The target is a putative cupredoxin-like copper-binding protein from Allobranchiibius.

Target sequence: MTFTPGTYTFDVKNGGSATHALKIVGPGVDKSTSDIAAGKSATLTVTLKAGTYDVNCPVANHKMLGMDVKIKVA

Starting antibody Fv, numbered sequentially along each chain: VH: EVQLVESGGGLVQPGGSLRLSCAASGFTLSSYAMNWVRQAPGKGLEWVSYISSSGSEIYYADSVKGRFTISRDNAKNSLYLQMNSLRAEDTAVYYCAREGLPMDRRIFTFLADYWGQGTLVTVSS VL: DIVMTQSPLSLPVTPGEPASISCRSSQSLRDSGGGAYLDWYLQKPGQSPQLLIYLASYRLSGVPDRFSGSGSGTDFTLKISRVEAEDVGVYYCMQSEEGWTFGQGTRLEIK

A model of the two together, with the target as the first chain:
């Protein structure tokens, strides 16, 4: 999905079996939710610029981040 | 392409042990939380175990606690399930499943997005 | 413990006709905006389960739009507007609010 530049609030739903968090990294953004227990949700508000953002799960702060999810902003 | 291939199933007597493997390709396993889910013949799906991407958080269904051990070797891109003290009711096809993160509009959702083909475990005398 | 109950358990359908599968949870599933934690899977013959619908009504990318999900609280429905031969298999609902628990399955067959 492609976005235009602007401020967005993303809703993060955890339908997994255990705790997750969501982190967005790219031009002008390095933000993450707090930990989200299974069956819970959180929001993340970021201001997106043109470019590509990586989206990953940073739970436990030391975990590998690298889901194949990207946001494109044109 | 994303693939998950389970192996290590077979016939075993009650009280025996088996070790299942799940080989991942087309993605880096260390980036994903993984689950085992099983399906007894002619029955529905039952969650078995979870392991976080780093391996630091692990959970089990009550029916398998103390008998099964989930583990991962991220360098080998592989997930494992060590099954000890097997019982007839453990007879099932065992699937590994990856937790993905689809996005629709402005909603990100953690869920099981890819499953392997399964490996059959039969516990019988 | 949340128990998921599906009906019908067996669903013969004529090709081209609609199909509807019901899923009921023993406890109301929470919806904090965007949908309840209720997913639908299809397991085609000889294949692994594949996700179709999540958060009660969201289609996973690549799933045909003839599949739709709806419902809230304790009552959820999967509909197929026009059944095709490739839709044959067992359909499972799953709640993900408190761990993962699956319904017993609905076997859809072409008659």
């Amino acid at each position: 999905m492609t976005f235009t530049p602007g401020t967005y609030t993303f809703d993060v739903k955890n339908g997994g079996s255990a705790t997750h968090a969501l982190k967005i990294v790219g031009p002008g953004v390095d933000k993450s939710t707090s930990d989200i227990a299974a069956g819970k949700s959180a929001t993340l508000t970021v201001t997106l610029k043109a470019g590509t953002y990586d989206v990953n799960c940073p739970v436990a702060n030391h975990k590998m981040l690298g889901m194949d999810v990207k946001i494109k902003v044109a | 392409e994303v693939q998950l291939v389970e192996s290590g199933g077979g016939l075993v007597q009650p009280g025996g042990s088996l070790r299942l493997s799940c080989a991942a390709s087309g993605f880096t396993l260390s980036s994903y939380a993984m689950n085992w889910v099983r399906q007894a013949p002619g029955k529905g799906l039952e969650w078995v175990s979870y392991i976080s991407s780093s391996g630091s958080e692990i959970y089990y269904a009550d029916s398998v606690k103390g008998r099964f051990t989930i583990s991962r070797d991220n360098a080998k891109n592989s997930l494992y399930l060590q099954m000890n003290s097997l019982r007839a009711e453990d007879t099932a096809v065992y699937y590994c499943a990856r937790e993905g993160l689809p996005m629709d509009r402005r909603i990100f959702t953690f869920l099981a997005d890819y499953w392997g083909q399964g490996t059959l475990v039969t516990v019988s005398s | 413990d949340i128990v998921m109950t599906q009906s019908p358990l067996s669903l013969p359908v004529t090709p081209g006709e609609p199909a509807s599968i019901s899923c009921r949870s023993s406890q109301s599933l929470r919806d904090s905006g965007g949908g309840a934690y209720l997913d639908w899977y299809l397991q085609k013959p000889g294949q692994s389960p594949q996700l179709l619908i999540y958060l009660a009504s969201y289609r996973l990318s690549g799933v045909p739009d003839r599949f739709s999900g709806s419902g809230s609280g304790t009552d959820f429905t999967l509909k197929i507007s026009r059944v095709e031969a490739e839709d044959v298999g067992v359909y499972y609902c799953m709640q993900s609010e408190e761990g993962w628990t699956f319904g017993q399955g609905t076997r859809l067959e072409i008659k």

All structures and binding outcomes here are computed predictions, not assay results.

## Design 1

Q: What do heavy-chain Y32W in CDR-H1 and R105I in CDR-H3 do together?

A: Predicted binding is greatly reduced. In the starting design, Tyr32 rests on target Met67 and hydrogen-bonds to the Asp68 backbone, while Arg105 only grazes the target. The variant has no reliable pose, and neither mutation can be blamed individually.

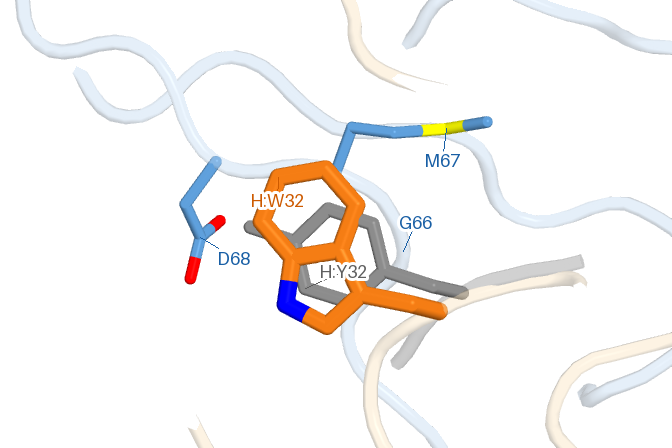
Heavy-chain Y32W near target Gly66, Met67 and Asp68, with the old side chain gray, the new one orange and target residues blue. Only one of the repeated predictions is pictured each time, with dashes for its possible hydrogen bonds; the text goes by what most predictions agree on, which may be fewer bonds.

## Design 2

Q: How does heavy-chain R106F in CDR-H3 fare?

A: It improves predicted binding and becomes the running best. Phe106 keeps arginine's contacts with target Tyr8 and Phe10 and its backbone hydrogen bond with Asp11, and adds Phe3. This aromatic patch probably suits a nonpolar ring better than a charged group.

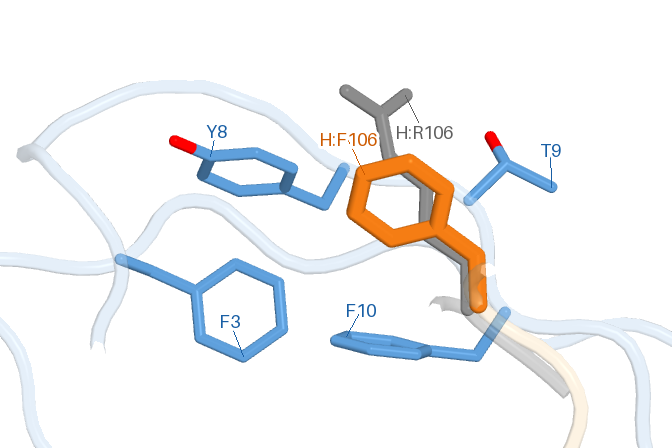
Heavy-chain R106F with target Phe3, Tyr8 and Phe10.

## Design 3

Q: What follows from heavy-chain S31N in CDR-H1?

A: Predicted binding is essentially unchanged, so the running best stays. Asn31 lies against target Leu65 and Gly66 but lacks serine's hydrogen bond to the Gly66 backbone, while heavy-chain Ser53 picks up target Met64. The gains and the loss may cancel.

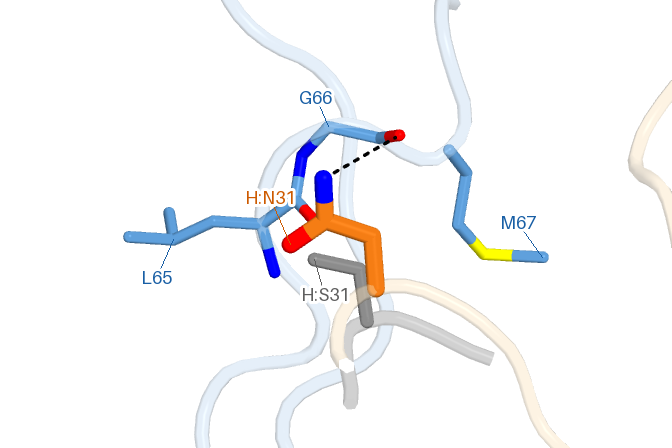
Heavy-chain S31N beside target Leu65, Gly66 and Met67.

## Design 4

Q: What about heavy-chain F108N in CDR-H3 with light-chain S32R in CDR-L1?

A: The pair sharply reduces predicted binding, and no dependable pose emerges. In the running best, Phe108 nestles among target Phe10, Leu22, Val55 and Ile71, and Ser32 hydrogen-bonds to target Ser41. Asparagine would fill that hydrophobic site poorly, and arginine would bring positive charge near target lysines; either could be responsible.

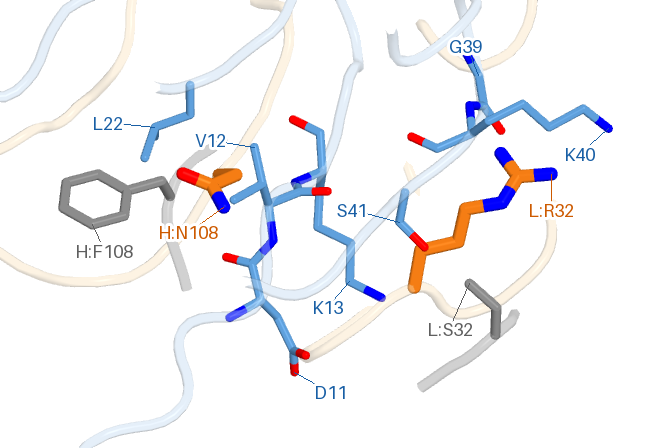
Heavy-chain F108N and light-chain S32R, laid onto the earlier pose, with target Lys13, Leu22, Lys40 and Ser41.

## Design 5

Q: What happens with heavy-chain I107T in CDR-H3?

A: A large reduction in predicted binding follows. Ile107 only brushes target Asp11 and Lys13, and threonine still meets Asp11, so the contacts do not explain the loss.

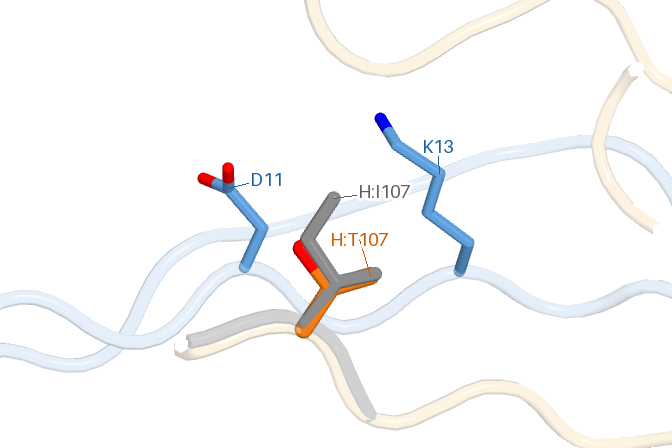
Heavy-chain I107T with target Asp11 and Lys13.

## Design 6

Q: What is the effect of heavy-chain S53R in CDR-H2?

A: Predicted binding is reduced. Ser53 has no consistent partner, whereas arginine reaches target Cys57 and hydrogen-bonds to its backbone. That gain may not repay the cost of confining a long, charged side chain.

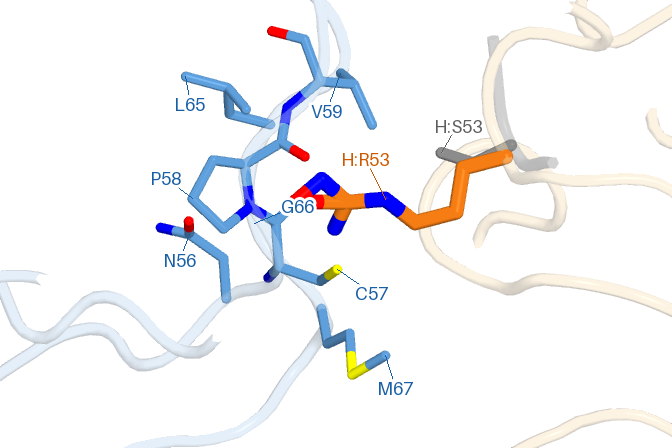
Heavy-chain S53R near target Asn56, Cys57 and Pro58.

## Design 7

Q: How do heavy-chain L101Y in CDR-H3 and light-chain Y37L in CDR-L1 fare together?

A: Predicted binding is improved, and both mutations join the running best. Leu101 touches target Leu22 and Met67; tyrosine keeps Leu22, trades Met67 for Val55, Asn56 and Val69, and hydrogen-bonds to the Val55 backbone.

Light-chain Leu37 still meets target Asn14, Gly15 and Gly39, but gives up tyrosine's Lys13 contact and hydrogen bonds to the Asn14 and Lys40 backbones. Light-chain Ser96 gains a hydrogen bond to the target Gly15 backbone. The longer reach of Tyr101 is a plausible benefit, though neither mutation is tested alone.

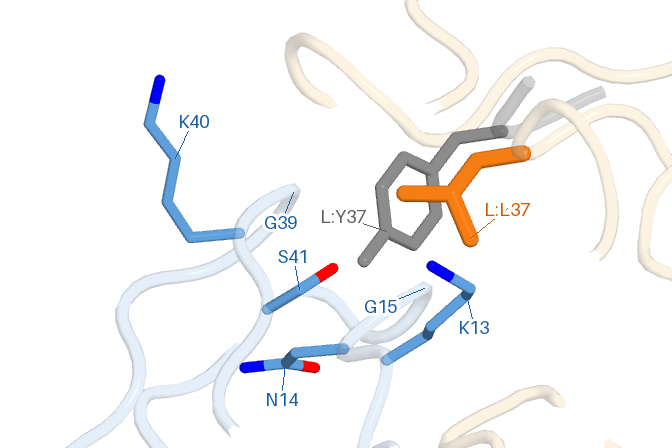
Light-chain Y37L with target Asn14, Gly15 and Gly39.

## Design 8

Q: What does heavy-chain L111Y in CDR-H3 do?

A: It greatly reduces predicted binding and leaves the pose uncertain. Leu111 merely skims target Gly15, so lost contact explains little. A bulkier ring might disturb the binder's own loop.

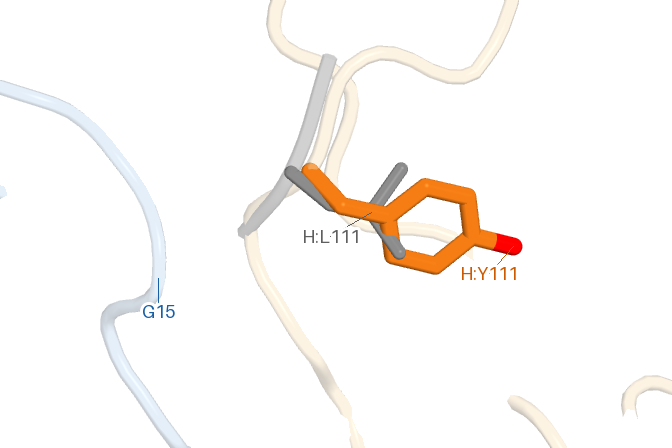
Heavy-chain L111Y near target Gly15.

## Design 9

Q: What comes of heavy-chain E57T in CDR-H2 with light-chain S96V in CDR-L3?

A: Together they reduce predicted binding substantially. Glu57 hydrogen-bonds to target Thr19, while the shorter threonine finds no stable contact. Val96 still touches target Gly15 but lacks the hydroxyl for serine's hydrogen bond to that backbone. Either polar loss could matter.

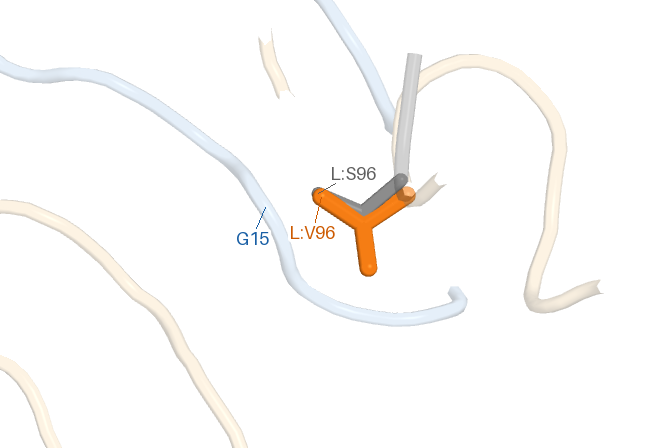
Light-chain S96V beside target Gly15.

## Design 10

Q: What is the result of heavy-chain E99P in CDR-H3?

A: Predicted binding is strongly reduced, with no convincing placement on the target. Glu99 lies against target Gly16 and hydrogen-bonds to His20 and the Ser17 backbone. Proline cannot replace that carboxylate and may also distort the base of CDR-H3.

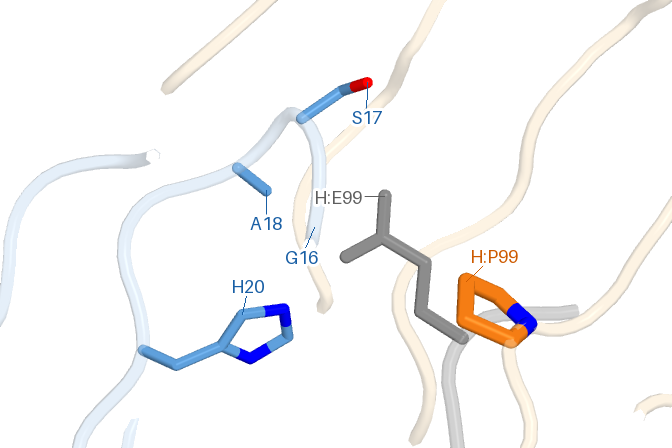
Heavy-chain E99P, laid onto the earlier pose, with target Gly16, Ser17 and His20.

## Design 11

Q: What if CDR-H3 carries heavy-chain Y101I and F110Y?

A: This combination reduces predicted binding. Ile101 only grazes target Leu22 and Val69, losing tyrosine's contacts with Val55 and Asn56. Tyr110 keeps most of phenylalanine's contacts, loses target Leu22 and adds a hydrogen bond to the Ala21 backbone. Position 101 looks the likelier cause, but the effects are not separated.

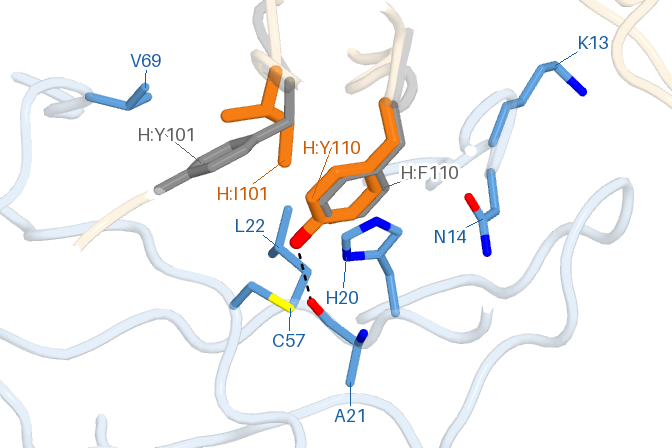
Heavy-chain F110Y and Y101I with target His20, Ala21, Leu22 and Val69.

## Design 12

Q: And heavy-chain F110I in CDR-H3?

A: Predicted binding is greatly reduced. Isoleucine preserves the backbone hydrogen bonds with target Lys13, Gly15 and Gly16 and still meets Asn14 and His20, but loses Val12, Leu22 and Cys57. Heavy-chain Tyr101 also lets go of target Val55 and Asn56. The site appears to need a ring's size and shape as well as hydrophobicity.

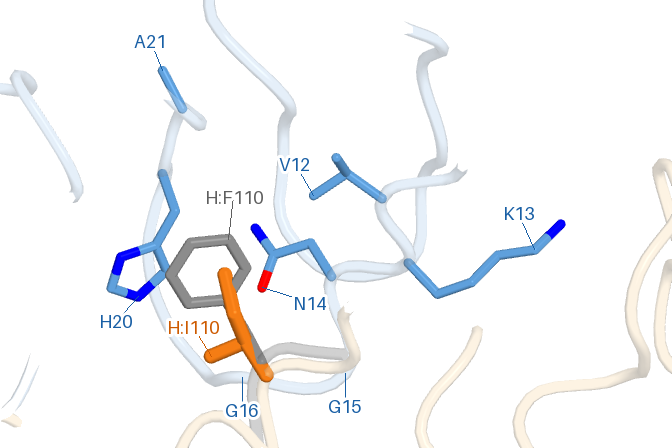
Heavy-chain F110I with target Val12, Asn14 and His20.

## Design 13

Q: How does heavy-chain Y50R in CDR-H2 turn out?

A: The mutation reduces predicted binding sharply, and the model settles on no clear pose. Tyr50 covers target Ser17 and Ala18 and hydrogen-bonds to the Ser17 backbone. Flexible, charged arginine is probably a poor substitute for a flat ring against these small residues.

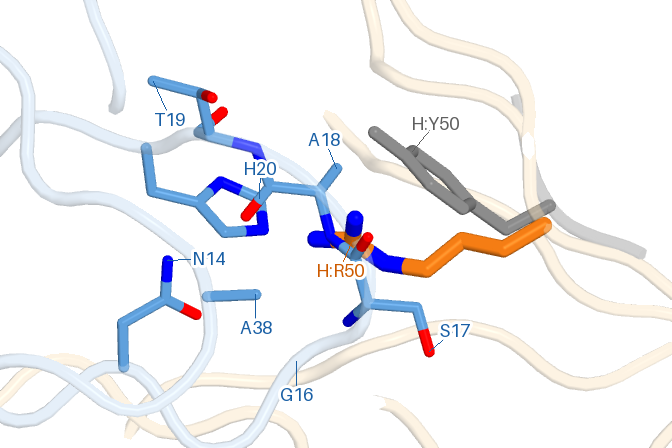
Heavy-chain Y50R, laid onto the earlier pose, with target Ser17 and Ala18.

## Design 14

Q: What does light-chain S32D in CDR-L1 bring?

A: Improved predicted binding makes this the running best. Serine's hydrogen bond to target Lys13 becomes a salt bridge, and Asp32 also hydrogen-bonds to target Ser41. Matching the lysine's charge probably helps. Elsewhere, heavy-chain Thr28 gains hydrogen bonds with target Asp68.

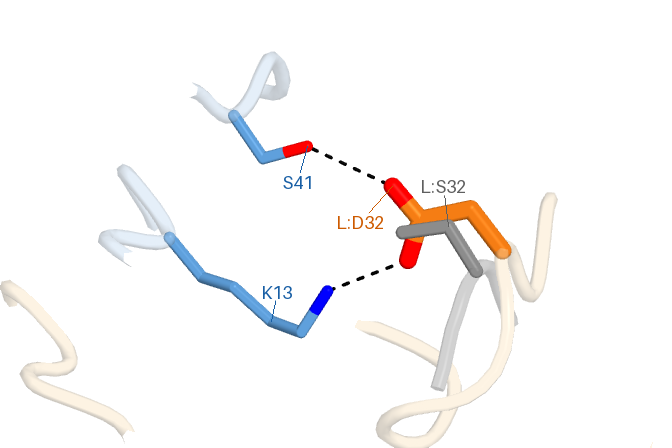
Light-chain S32D with target Lys13 and Ser41.

## Design 15

Q: How do heavy-chain I107T and T109V act together in CDR-H3?

A: Predicted binding is heavily reduced. Position 107 still meets target Asp11 and Lys13, and position 109 still just brushes Lys13, so local contacts offer no explanation. Farther away, heavy-chain Thr28 and Tyr32 lose interactions with target Asp68. The outcome echoes I107T alone.

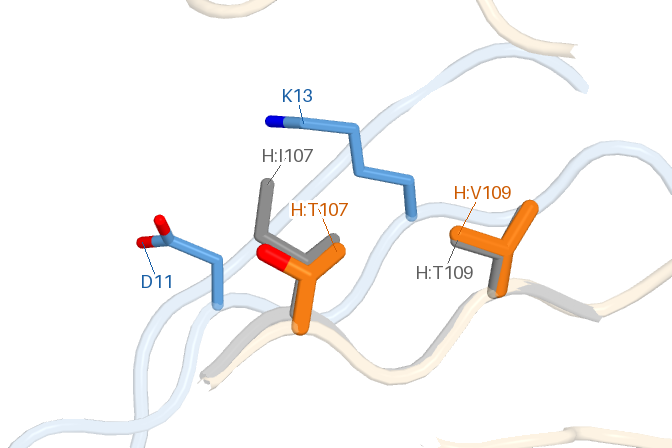
Heavy-chain I107T and T109V with target Asp11 and Lys13.

## Design 16

Q: What about pairing heavy-chain Y101L with I107T in CDR-H3?

A: The pairing reduces predicted binding. Leu101 returns to target Leu22 and Met67, giving up Val55, Asn56 and Val69, and Thr107 loses target Lys13. The heavy-chain contacts from Thr28 and Tyr32 to target Asp68 also disappear. Because I107T is unfavorable by itself, this does not establish the worth of Tyr101.

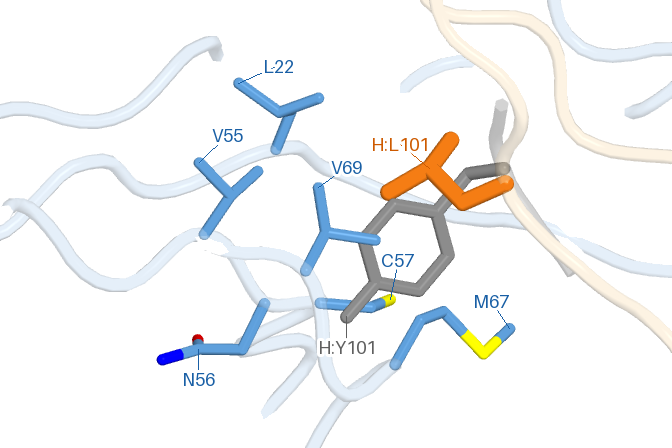
Heavy-chain Y101L with target Leu22, Val55, Asn56 and Met67.

## Design 17

Q: What results from heavy-chain S31N in CDR-H1 with T109V in CDR-H3?

A: Predicted binding is reduced. The light contacts at position 31 shift from target Gly66, Met67 and Asp68 to His62, Lys63 and Met64, while position 109 still grazes Lys13. Heavy-chain Thr28 loses its hydrogen bonds with target Asp68, though heavy-chain Tyr50 and Glu57 gain others. S31N is neutral in an earlier background, which hints at T109V without isolating it.

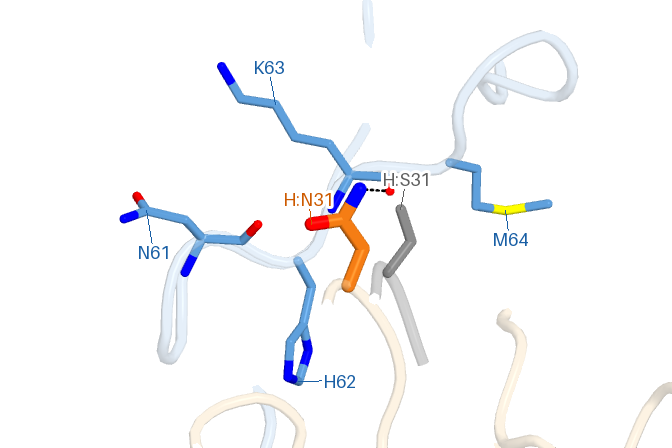
Heavy-chain S31N, with the old binder laid onto the new pose, near target His62, Lys63 and Met64.

## Design 18

Q: What does heavy-chain Y101E in CDR-H3 do?

A: It greatly reduces predicted binding, and no trustworthy pose remains. Tyr101 sits against target Leu22, Val55, Asn56 and Val69, a largely nonpolar surface where burying a carboxylate is probably costly.

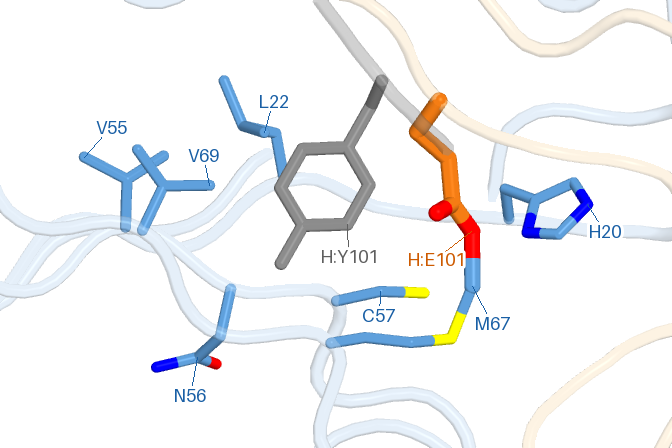
Heavy-chain Y101E with target Leu22, Val55 and Val69.

## The overall best

Design 14 is the overall best, carrying heavy-chain L101Y and R106F with light-chain Y37L and S32D. Its predicted binding is greatly improved over the start, and its interface is modelled with confidence.

Final sequence: VH: EVQLVESGGGLVQPGGSLRLSCAASGFTLSSYAMNWVRQAPGKGLEWVSYISSSGSEIYYADSVKGRFTISRDNAKNSLYLQMNSLRAEDTAVYYCAREGYPMDRFIFTFLADYWGQGTLVTVSS VL: DIVMTQSPLSLPVTPGEPASISCRSSQSLRDDGGGALLDWYLQKPGQSPQLLIYLASYRLSGVPDRFSGSGSGTDFTLKISRVEAEDVGVYYCMQSEEGWTFGQGTRLEIK

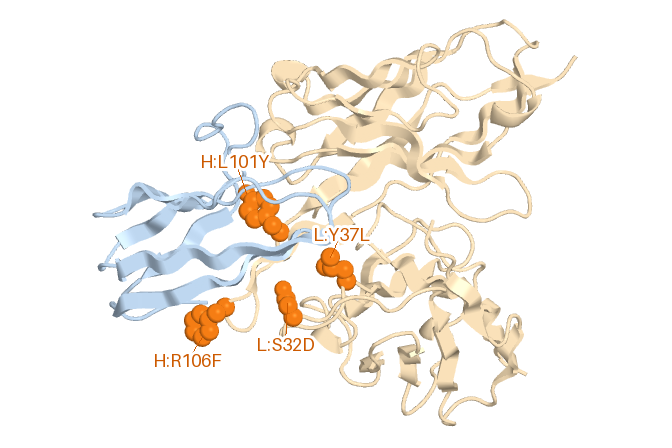
The final complex, with the target pale blue, the binder pale orange and side chains that differ from the start as orange spheres.

## What the target wants

The predictions favor a heavy-chain CDR-H3 that pairs its backbone with target Asp11, Lys13, Gly15 and Gly16 while setting aromatic rings into nonpolar sites. Phe106 meets target Phe3, Tyr8 and Phe10, and Phe110 reaches Val12, Leu22 and Cys57. Tyr101 and Phe108 both lie against target Leu22 and Val55, though Phe108 is only tested alongside another mutation.

Around this core, the predictions favor heavy-chain Glu99 for hydrogen bonds to target Ser17 and His20, the ring of heavy-chain Tyr50 over target Ala18, and an acidic light-chain residue 32 facing target Lys13.

On the heavy chain, they disfavor glutamate at 101, isoleucine at 110, proline at 99 and arginine at 50 or 53. They also favor keeping heavy-chain Ile107 and Leu111, where threonine and tyrosine, respectively, are costly despite the modest contacts at these positions.